Mutations in a minibinder against a phosphotyrosine protein phosphatase I domain

Target, a phosphotyrosine protein phosphatase I domain-containing protein, possibly a single domain of it: MDLTHSKLRHVLYVCVHNAGRSQMAEAFTNAIAARRGLAVRGLSAGTEAGERVNPMAVQVMEEIGLSLEGQSPKQLTQEMADRSSRIVTMGCGVDATSCPARMHLSEDWGLDDPAGKPIEKVREIRDQIHRRVEGLLSEIAADQGKRP

Starting binder, 82 residues: GEEEEAENFAQSIMDAVRYYVRKFRSAKSPADKRRIVQKMYRRLRQYFEWLREQHGEEEYERVFNRVYNRITRFARRLLAAQ

Predicted structure:
């Protein structure tokens, strides 16, 4: 088994403010990768980064034992995009201005924006992200098993 | 509109308050109850700070007044039940 030589893969999650959806996706990715021993690192950024993480996102993640304490929105840079093997957009309003075409997007999850929604809807969005991240990490794990 | 937006924020904050009240009522020890109250205060402070920064002072005041009235009524009911 060649686990010590697996290259670390970065998955970049992008939304507009990096205050909700992409923060949750990053947290799920890092928690699941750690638990499973996967050489994967989640990153997240916003096309127009906000000032603080959405407290509703903090709340719903805390309910399931994951912390967003200490996280801050980050402005998307070309370096982040260039370093990432997978780039996932969370439904950034789905226009080219919000998700620049120069990013070579792997996929778009088209998730509702949790901002201003009732907490039950925010929980639904959280759970959708969880399932999507599980699926993505399973795909990445299968690809890493295909060593050259 | 502004009225619907402020009401949605106020409802979301009250949902968080109800969550912590449930945790408080089900907690088994006084130490756990104190921890839950402290966390609730921290979360509410973060929520209102975020609201002021993202939506401005006027929206903050609209939401704060809605939440304050609801929390005050709720607290009075709890004290009256003692």
């Amino acid at each position: 088994m060649d686990l010590t030589h697996s290259k670390l893969r970065h998955v970049l999650y992008v939304c507009v403010h990096n205050a909700g959806r992409s923060q949750m996706a990053e947290a799920f990715t890092n928690a699941i990768a750690a638990r499973r021993g996967l050489a994967v690192r989640g990153l997240s950024a916003g096309t127009e980064a906000g000032e603080r993480v959405n407290p509703m996102a903090v709340q719903v993640m805390e309910e399931i034992g994951l912390s967003l304490e200490g996280q801050s929105p980050k402005q998307l840079t070309q370096e982040m995009a260039d370093r990432s093997s997978r780039i996932v957009t969370m439904g950034c309003g789905v226009d080219a201005t919000s998700c620049p075409a120069r990013m070579h997007l792997s996929e778009d999850w088209g998730l509702d924006d949790p901002a201003g929604k009732p907490i039950e809807k925010v929980r639904e969005i959280r759970d959708q992200i969880h399932r999507r991240v599980e699926g993505l990490l399973s795909e990445i794990a299968a690809d890493q098993g295909k060593r050259p | 509109g502004e009225e619907e937006e402020a009401e949605n924020f106020a409802q979301s904050i009250m949902d968080a308050v109800r969550y912590y009240v449930r945790k408080f009522r089900s907690a088994k020890s006084p130490a756990d109850k104190r921890r839950i109250v402290q966390k609730m205060y921290r979360r509410l402070r973060q929520y209102f700070e975020w609201l002021r920064e993202q939506h401005g002072e006027e929206e903050y005041e609209r939401v704060f007044n809605r939440v304050y009235n609801r929390i005050t009524r709720f607290a009075r009911r709890l004290l009256a039940a003692q």

The site on the target has two parts. One runs from the loop of Glu51 to Asn54, through a helix carrying Pro55, Met56, Val58, Gln59, Glu62 and Glu63, to Glu69 in a loop. The other comprises the loop of Gly116 to Pro118 and the helical residues Ile119, Glu120 and Arg123.

Every structure and outcome here is computed, and none is measured. Each variant is compared with the baseline, the best design up to that point. The first baseline is the starting binder, which has no reliably predicted position on the target.

R43W, in the binder's second helix, gives a predicted loss. A flexible, positive side chain becomes a bulky aromatic one, but neither version docks convincingly, so no contact can be blamed.

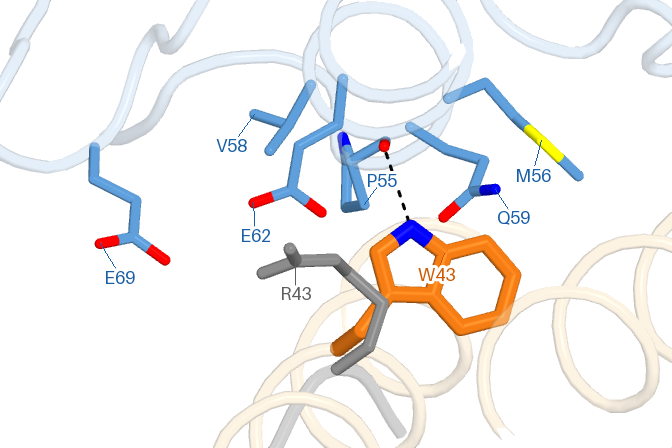
R43W near target Val58, Gln59, Glu62 and Glu69, with the old side chain gray, the new one orange and target residues blue. Here and below, any dashes link polar atoms that lie close in one sampled model; the discussion ignores those that don't recur across predictions.

R43S leaves the prediction essentially unchanged. Serine removes the charge and most of the side chain, and the binder's placement stays uncertain. Since tryptophan also removes the charge, charge alone does not account for these two results.

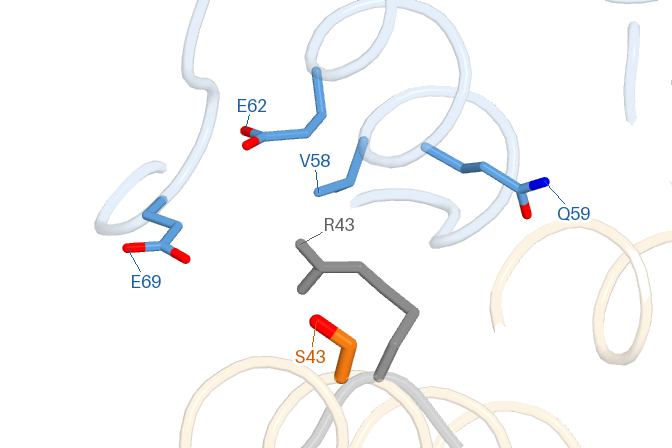
R43S with target Val58, Gln59, Glu62 and Glu69.

R42Y, one position earlier in the same helix, makes no appreciable difference. Trading arginine for an aromatic ring yields no dependable binding mode, and Arg42 stays.

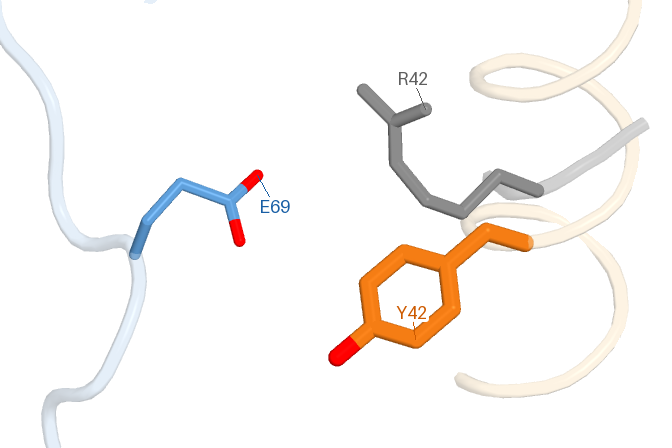
R42Y with target Glu69.

W50E brings a predicted loss. It replaces a large nonpolar surface on the second helix with a negative charge, which might suit a glutamate-rich site poorly, though there are no trustworthy contacts to confirm this.

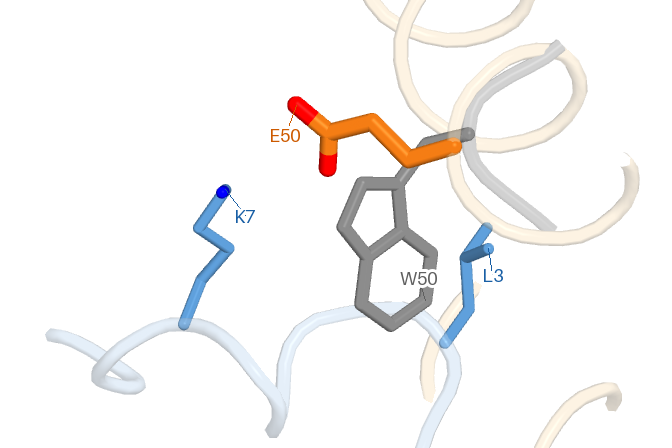
W50E with target Leu3 and Lys7, the old binder laid onto the new pose.

K39Y is also a predicted loss. The second helix gives up a positive charge for a ring, and with the binder's position unresolved, the cause remains open.

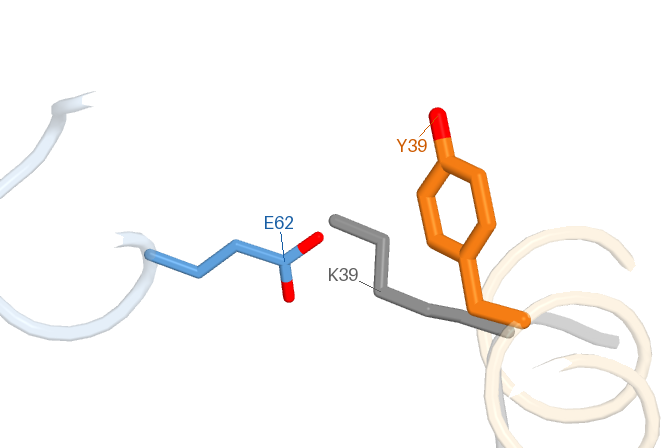
K39Y with target Glu62.

E53G comes out about level with the baseline. Glycine removes an acidic side chain and generally makes a helix less stable, but neither effect registers in this poorly placed binder.

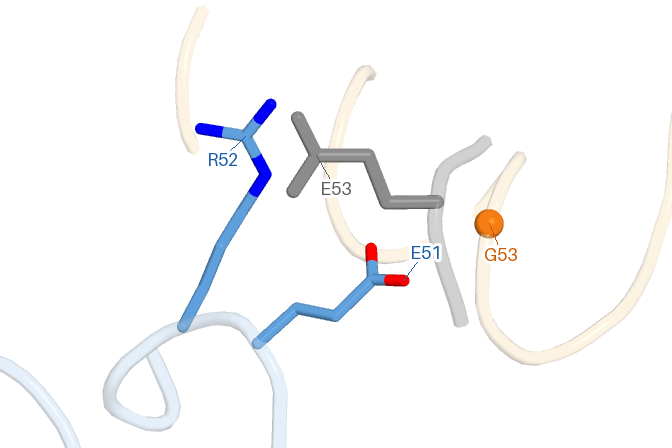
E53G with target Glu51 and Arg52.

R42D has little predicted effect. Even reversing the charge is tolerated, although that says little about position 42 while there is no defined interface to disrupt.

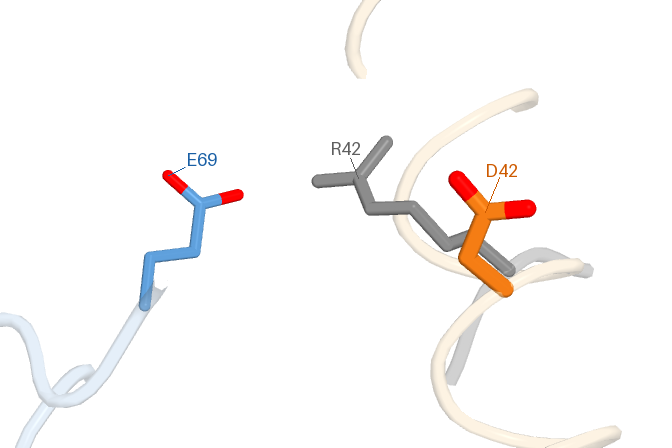
R42D with target Glu69.

S12L, in the binder's first helix, produces a predicted loss. A small polar residue becomes a branched hydrophobic one, and again there is no reliable complex to explain the result. The starting sequence remains the baseline.

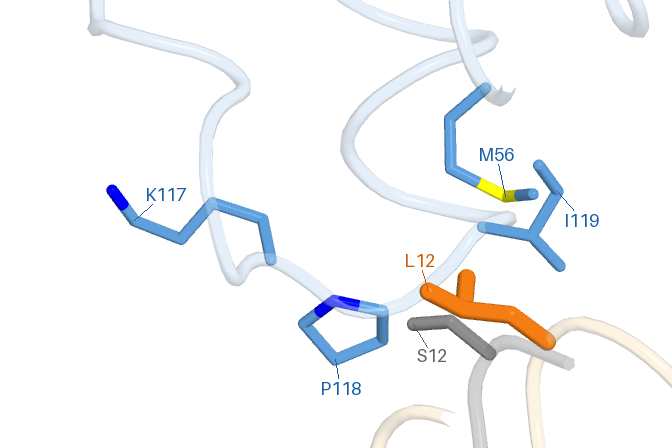
S12L with target Met56, Lys117, Pro118 and Ile119.

Y19W, also in the first helix, gives a predicted gain and becomes the baseline. The binder now takes a defined position, with Trp19 lying against target Glu62 and Glu63. Glutamate has nonpolar carbons beneath its charged tip, and the broader indole ring may cover them better than tyrosine can. In this arrangement, binder Arg43 pairs with target Glu62 and Glu69, while binder Trp50 rests on the stretch from Arg52 to Pro55.

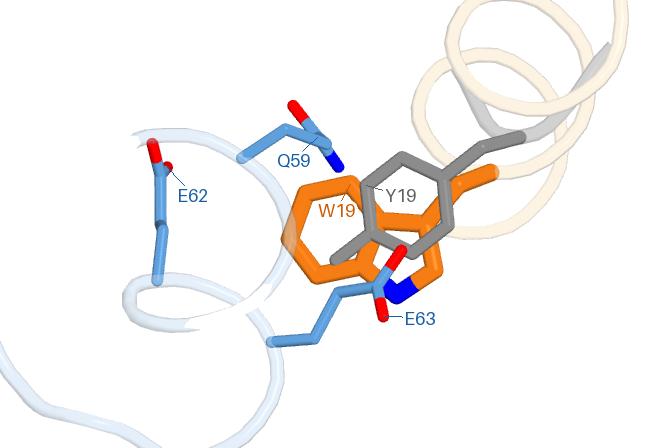
Y19W with target Gln59, Glu62 and Glu63.

W50S results in a predicted loss. Trp50 packs against target Arg52, Asn54 and Pro55, whereas with serine the whole binder's placement becomes uncertain again. Serine is probably too small to cover this surface, so Trp50 stays.

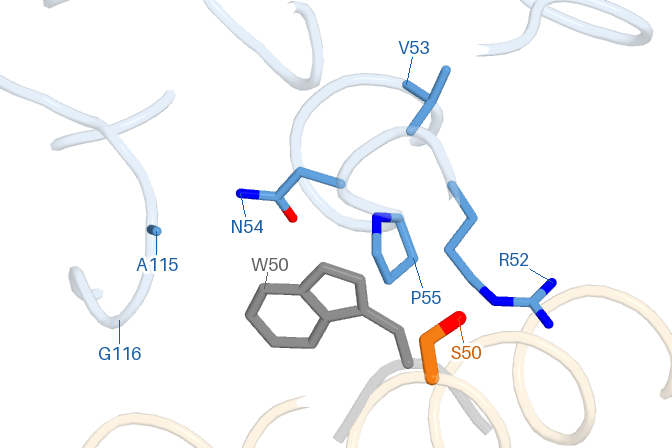
W50S with target Arg52, Val53, Asn54 and Pro55, the variant laid onto the earlier design's pose.

S12Y amounts to no clear change. Ser12 hydrogen-bonds to the backbone of target Ile119; tyrosine instead bonds to the backbone of Lys117 and packs against Met56, Ile119 and Val122. Binder Asn8 gains a hydrogen bond to the Gly116 backbone, Trp50 reaches Met56, and Asp15 is no longer close to the like charge of target Glu120. These changes look favorable and do not explain the flat result, unless accommodating the ring has an offsetting cost. The mutation is not kept.

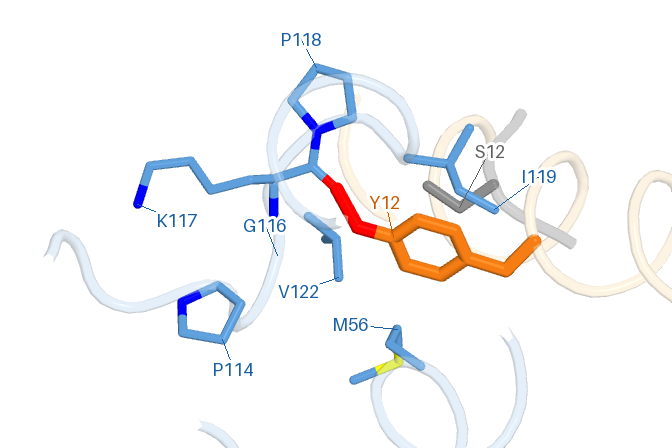
S12Y with target Met56, Lys117, Ile119 and Val122.

With R43T, the result is a predicted loss. Arg43 lies against target Val58 and forms salt bridges with Glu62 and Glu69, and with threonine the binder no longer docks reliably. A short, neutral residue presumably cannot replace that reach and charge. Serine's earlier neutral result came in a binder with no established salt bridges to lose.

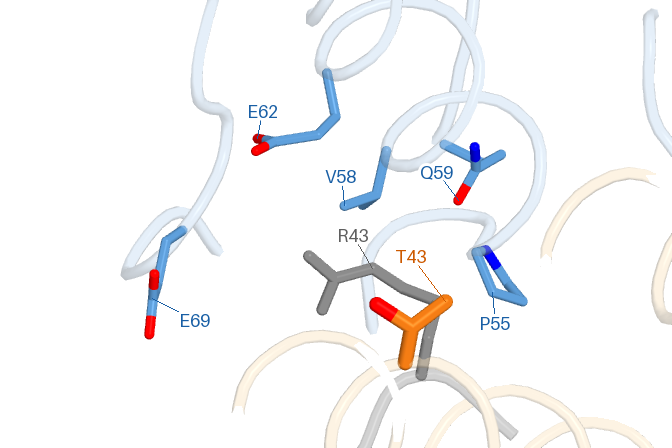
R43T with target Val58, Glu62 and Glu69.

W50N causes a large predicted loss. The packing on target Arg52, Asn54 and Pro55 disappears along with any well-defined binding mode. Glutamate, serine and asparagine have all fared worse than tryptophan here, which suggests that this surface needs a broad ring, although the contacts do not show why asparagine is especially costly.

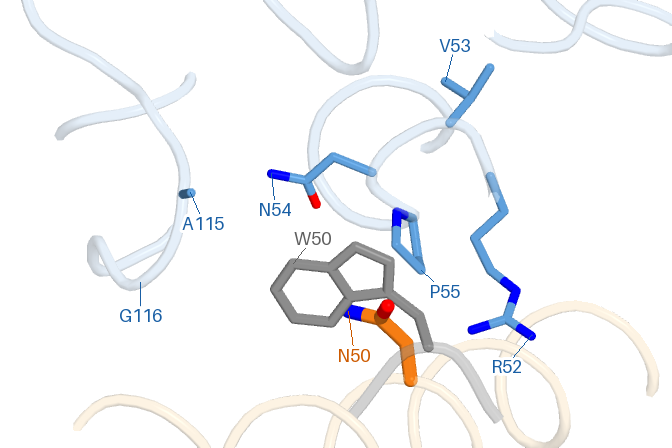
W50N with target Arg52, Val53, Asn54 and Pro55.

F9M, in the first helix, is predicted to be roughly neutral. Phe9 rests against target Gly116, which methionine only grazes, while binder Asn8 picks up packing against Pro118. Either the changes balance or the Gly116 contact contributes little. Phe9 is retained.

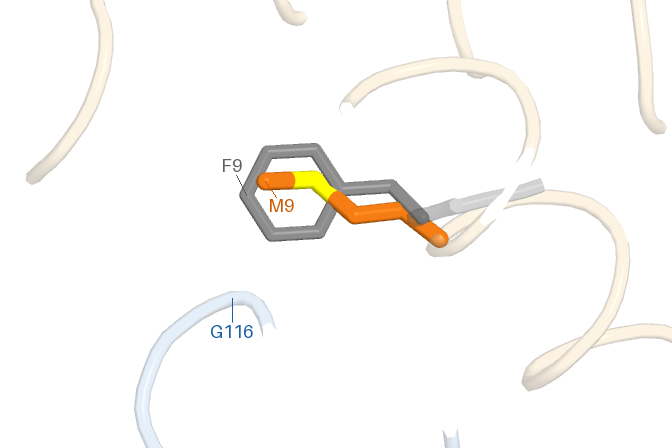
F9M with target Gly116.

D15E barely moves the prediction. Both acidic residues pack against target Ile119 from the first helix, and both sit near the negative charge of Glu120. An extra methylene leaves that likely repulsion in place, and Asp15 stays.

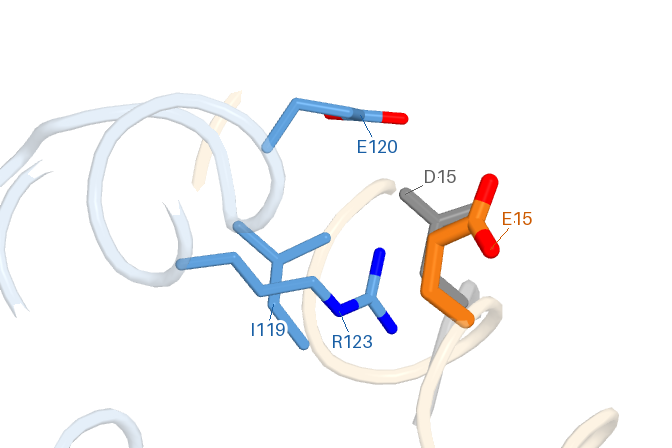
D15E with target Ile119, Glu120 and Arg123.

S12A delivers a predicted gain and joins Y19W in the baseline. Serine's hydrogen bond to the target Ile119 backbone gives way to packing against Met56 and Ile119, and the backbone of Ala12 hydrogen-bonds to Gln59. Binder Asn8 bonds to the Gly116 backbone and packs on Lys117 and Pro118, while packing is lost between binder Ala16 and Gln59 and between binder Lys39 and Glu62. Alanine favors helices, and its methyl may let this one seat neatly against the hydrophobic patch. Neither leucine, tried before the binder docked reliably, nor tyrosine gives a gain, so fit seems to matter more than added hydrophobic surface.

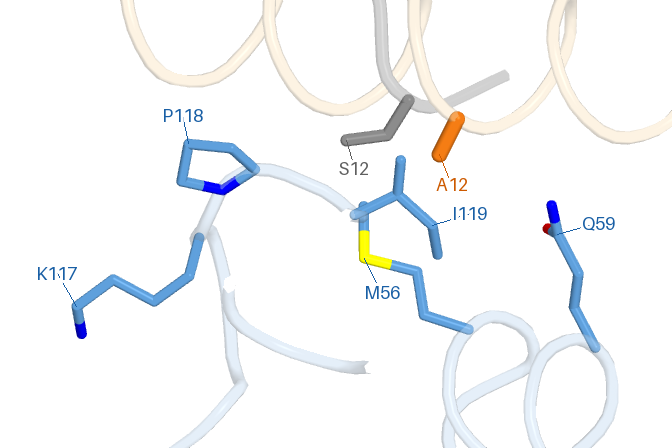
S12A with target Met56, Gln59, Lys117, Pro118 and Ile119.

R43K leads to a large predicted loss. Where arginine packs on target Val58 and bridges to Glu62 and Glu69, lysine makes only marginal contact with them. Binder Ala16 regains its packing on Gln59, and binder Glu53 is no longer near the like charge of target Glu51, but this does not compensate. Positive charge alone appears insufficient: arginine's longer reach and broad guanidinium group probably let it engage both carboxylates. Arg43 stays.

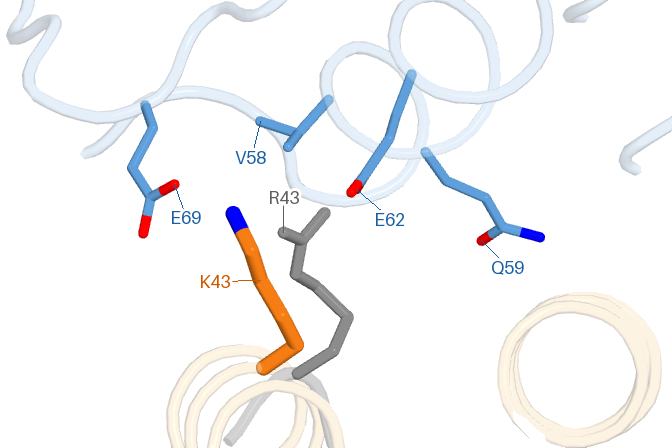
R43K with target Val58, Gln59, Glu62 and Glu69.

W50Y yields a large predicted gain and is carried forward. Tyrosine keeps the packing on target Asn54 and Pro55 and exchanges Arg52 for Val53. Elsewhere, binder Tyr20 now packs on Glu62 and binder Gln46 hydrogen-bonds to Glu69, while Phe9 leaves Gly116. Unlike the nonaromatic replacements, tyrosine preserves a flat face against the target, and its smaller ring may allow both helices to settle into a better fit.

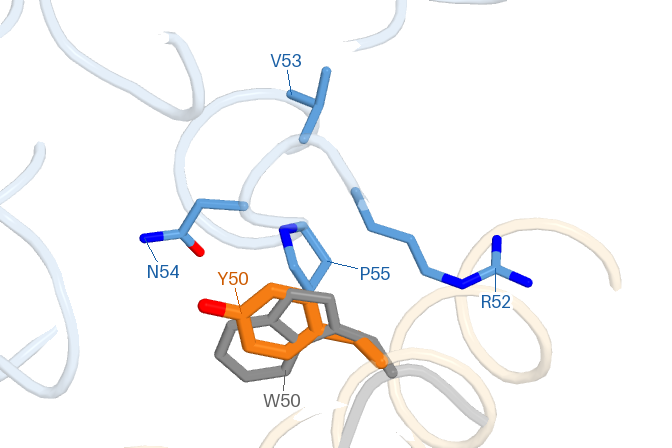
W50Y with target Arg52, Val53, Asn54 and Pro55.

The best design overall is S12A+Y19W+W50Y, a large predicted gain over the start, with a confidently modelled interface: GEEEEAENFAQAIMDAVRWYVRKFRSAKSPADKRRIVQKMYRRLRQYFEYLREQHGEEEYERVFNRVYNRITRFARRLLAAQ

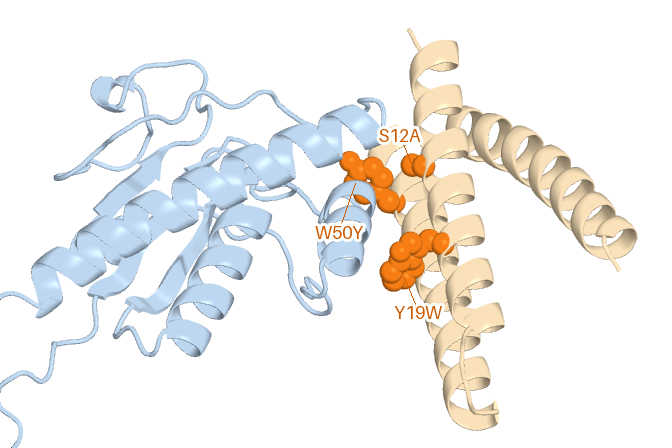
The final complex, with the target pale blue, the binder pale orange and the side chains that differ from the start as orange spheres.

For this target, the predictions favor a pair of helices that combine well-fitted packing with positive charge facing the acidic residues. Binder position 19 favors tryptophan over tyrosine against target Glu62 and Glu63. Position 50 favors an aromatic ring on Val53, Asn54 and Pro55, with tyrosine the best of those tried. Position 12 does best with alanine against Met56 and Ile119, and position 43 needs arginine to lie on Val58 and pair with Glu62 and Glu69.

Supporting contacts in the final model follow similar chemistry, though their individual value is not established. Binder Lys39 and Arg42 form salt bridges with target Glu62 and Glu69, respectively, and Tyr20 and Gln46 hydrogen-bond to the same glutamates. Binder Tyr47 covers Pro55, Met56 and Gln59, Phe9 packs on Met56, and Asn8 holds the loop from Gly116 to Pro118. Binder Glu49 and Glu53 pair with target Arg52, and Asp15 with Arg123, although Glu53 and Asp15 also remain near the like charges of target Glu51 and Glu120.

The predictions argue against small polar or acidic residues at position 50, against replacing Arg43 in the docked binder, even with lysine, and against expecting extra bulk to help at position 12. The results at positions 39, 42 and 53 come only from a binder without a defined pose, so they are weak guides to what the final interface tolerates.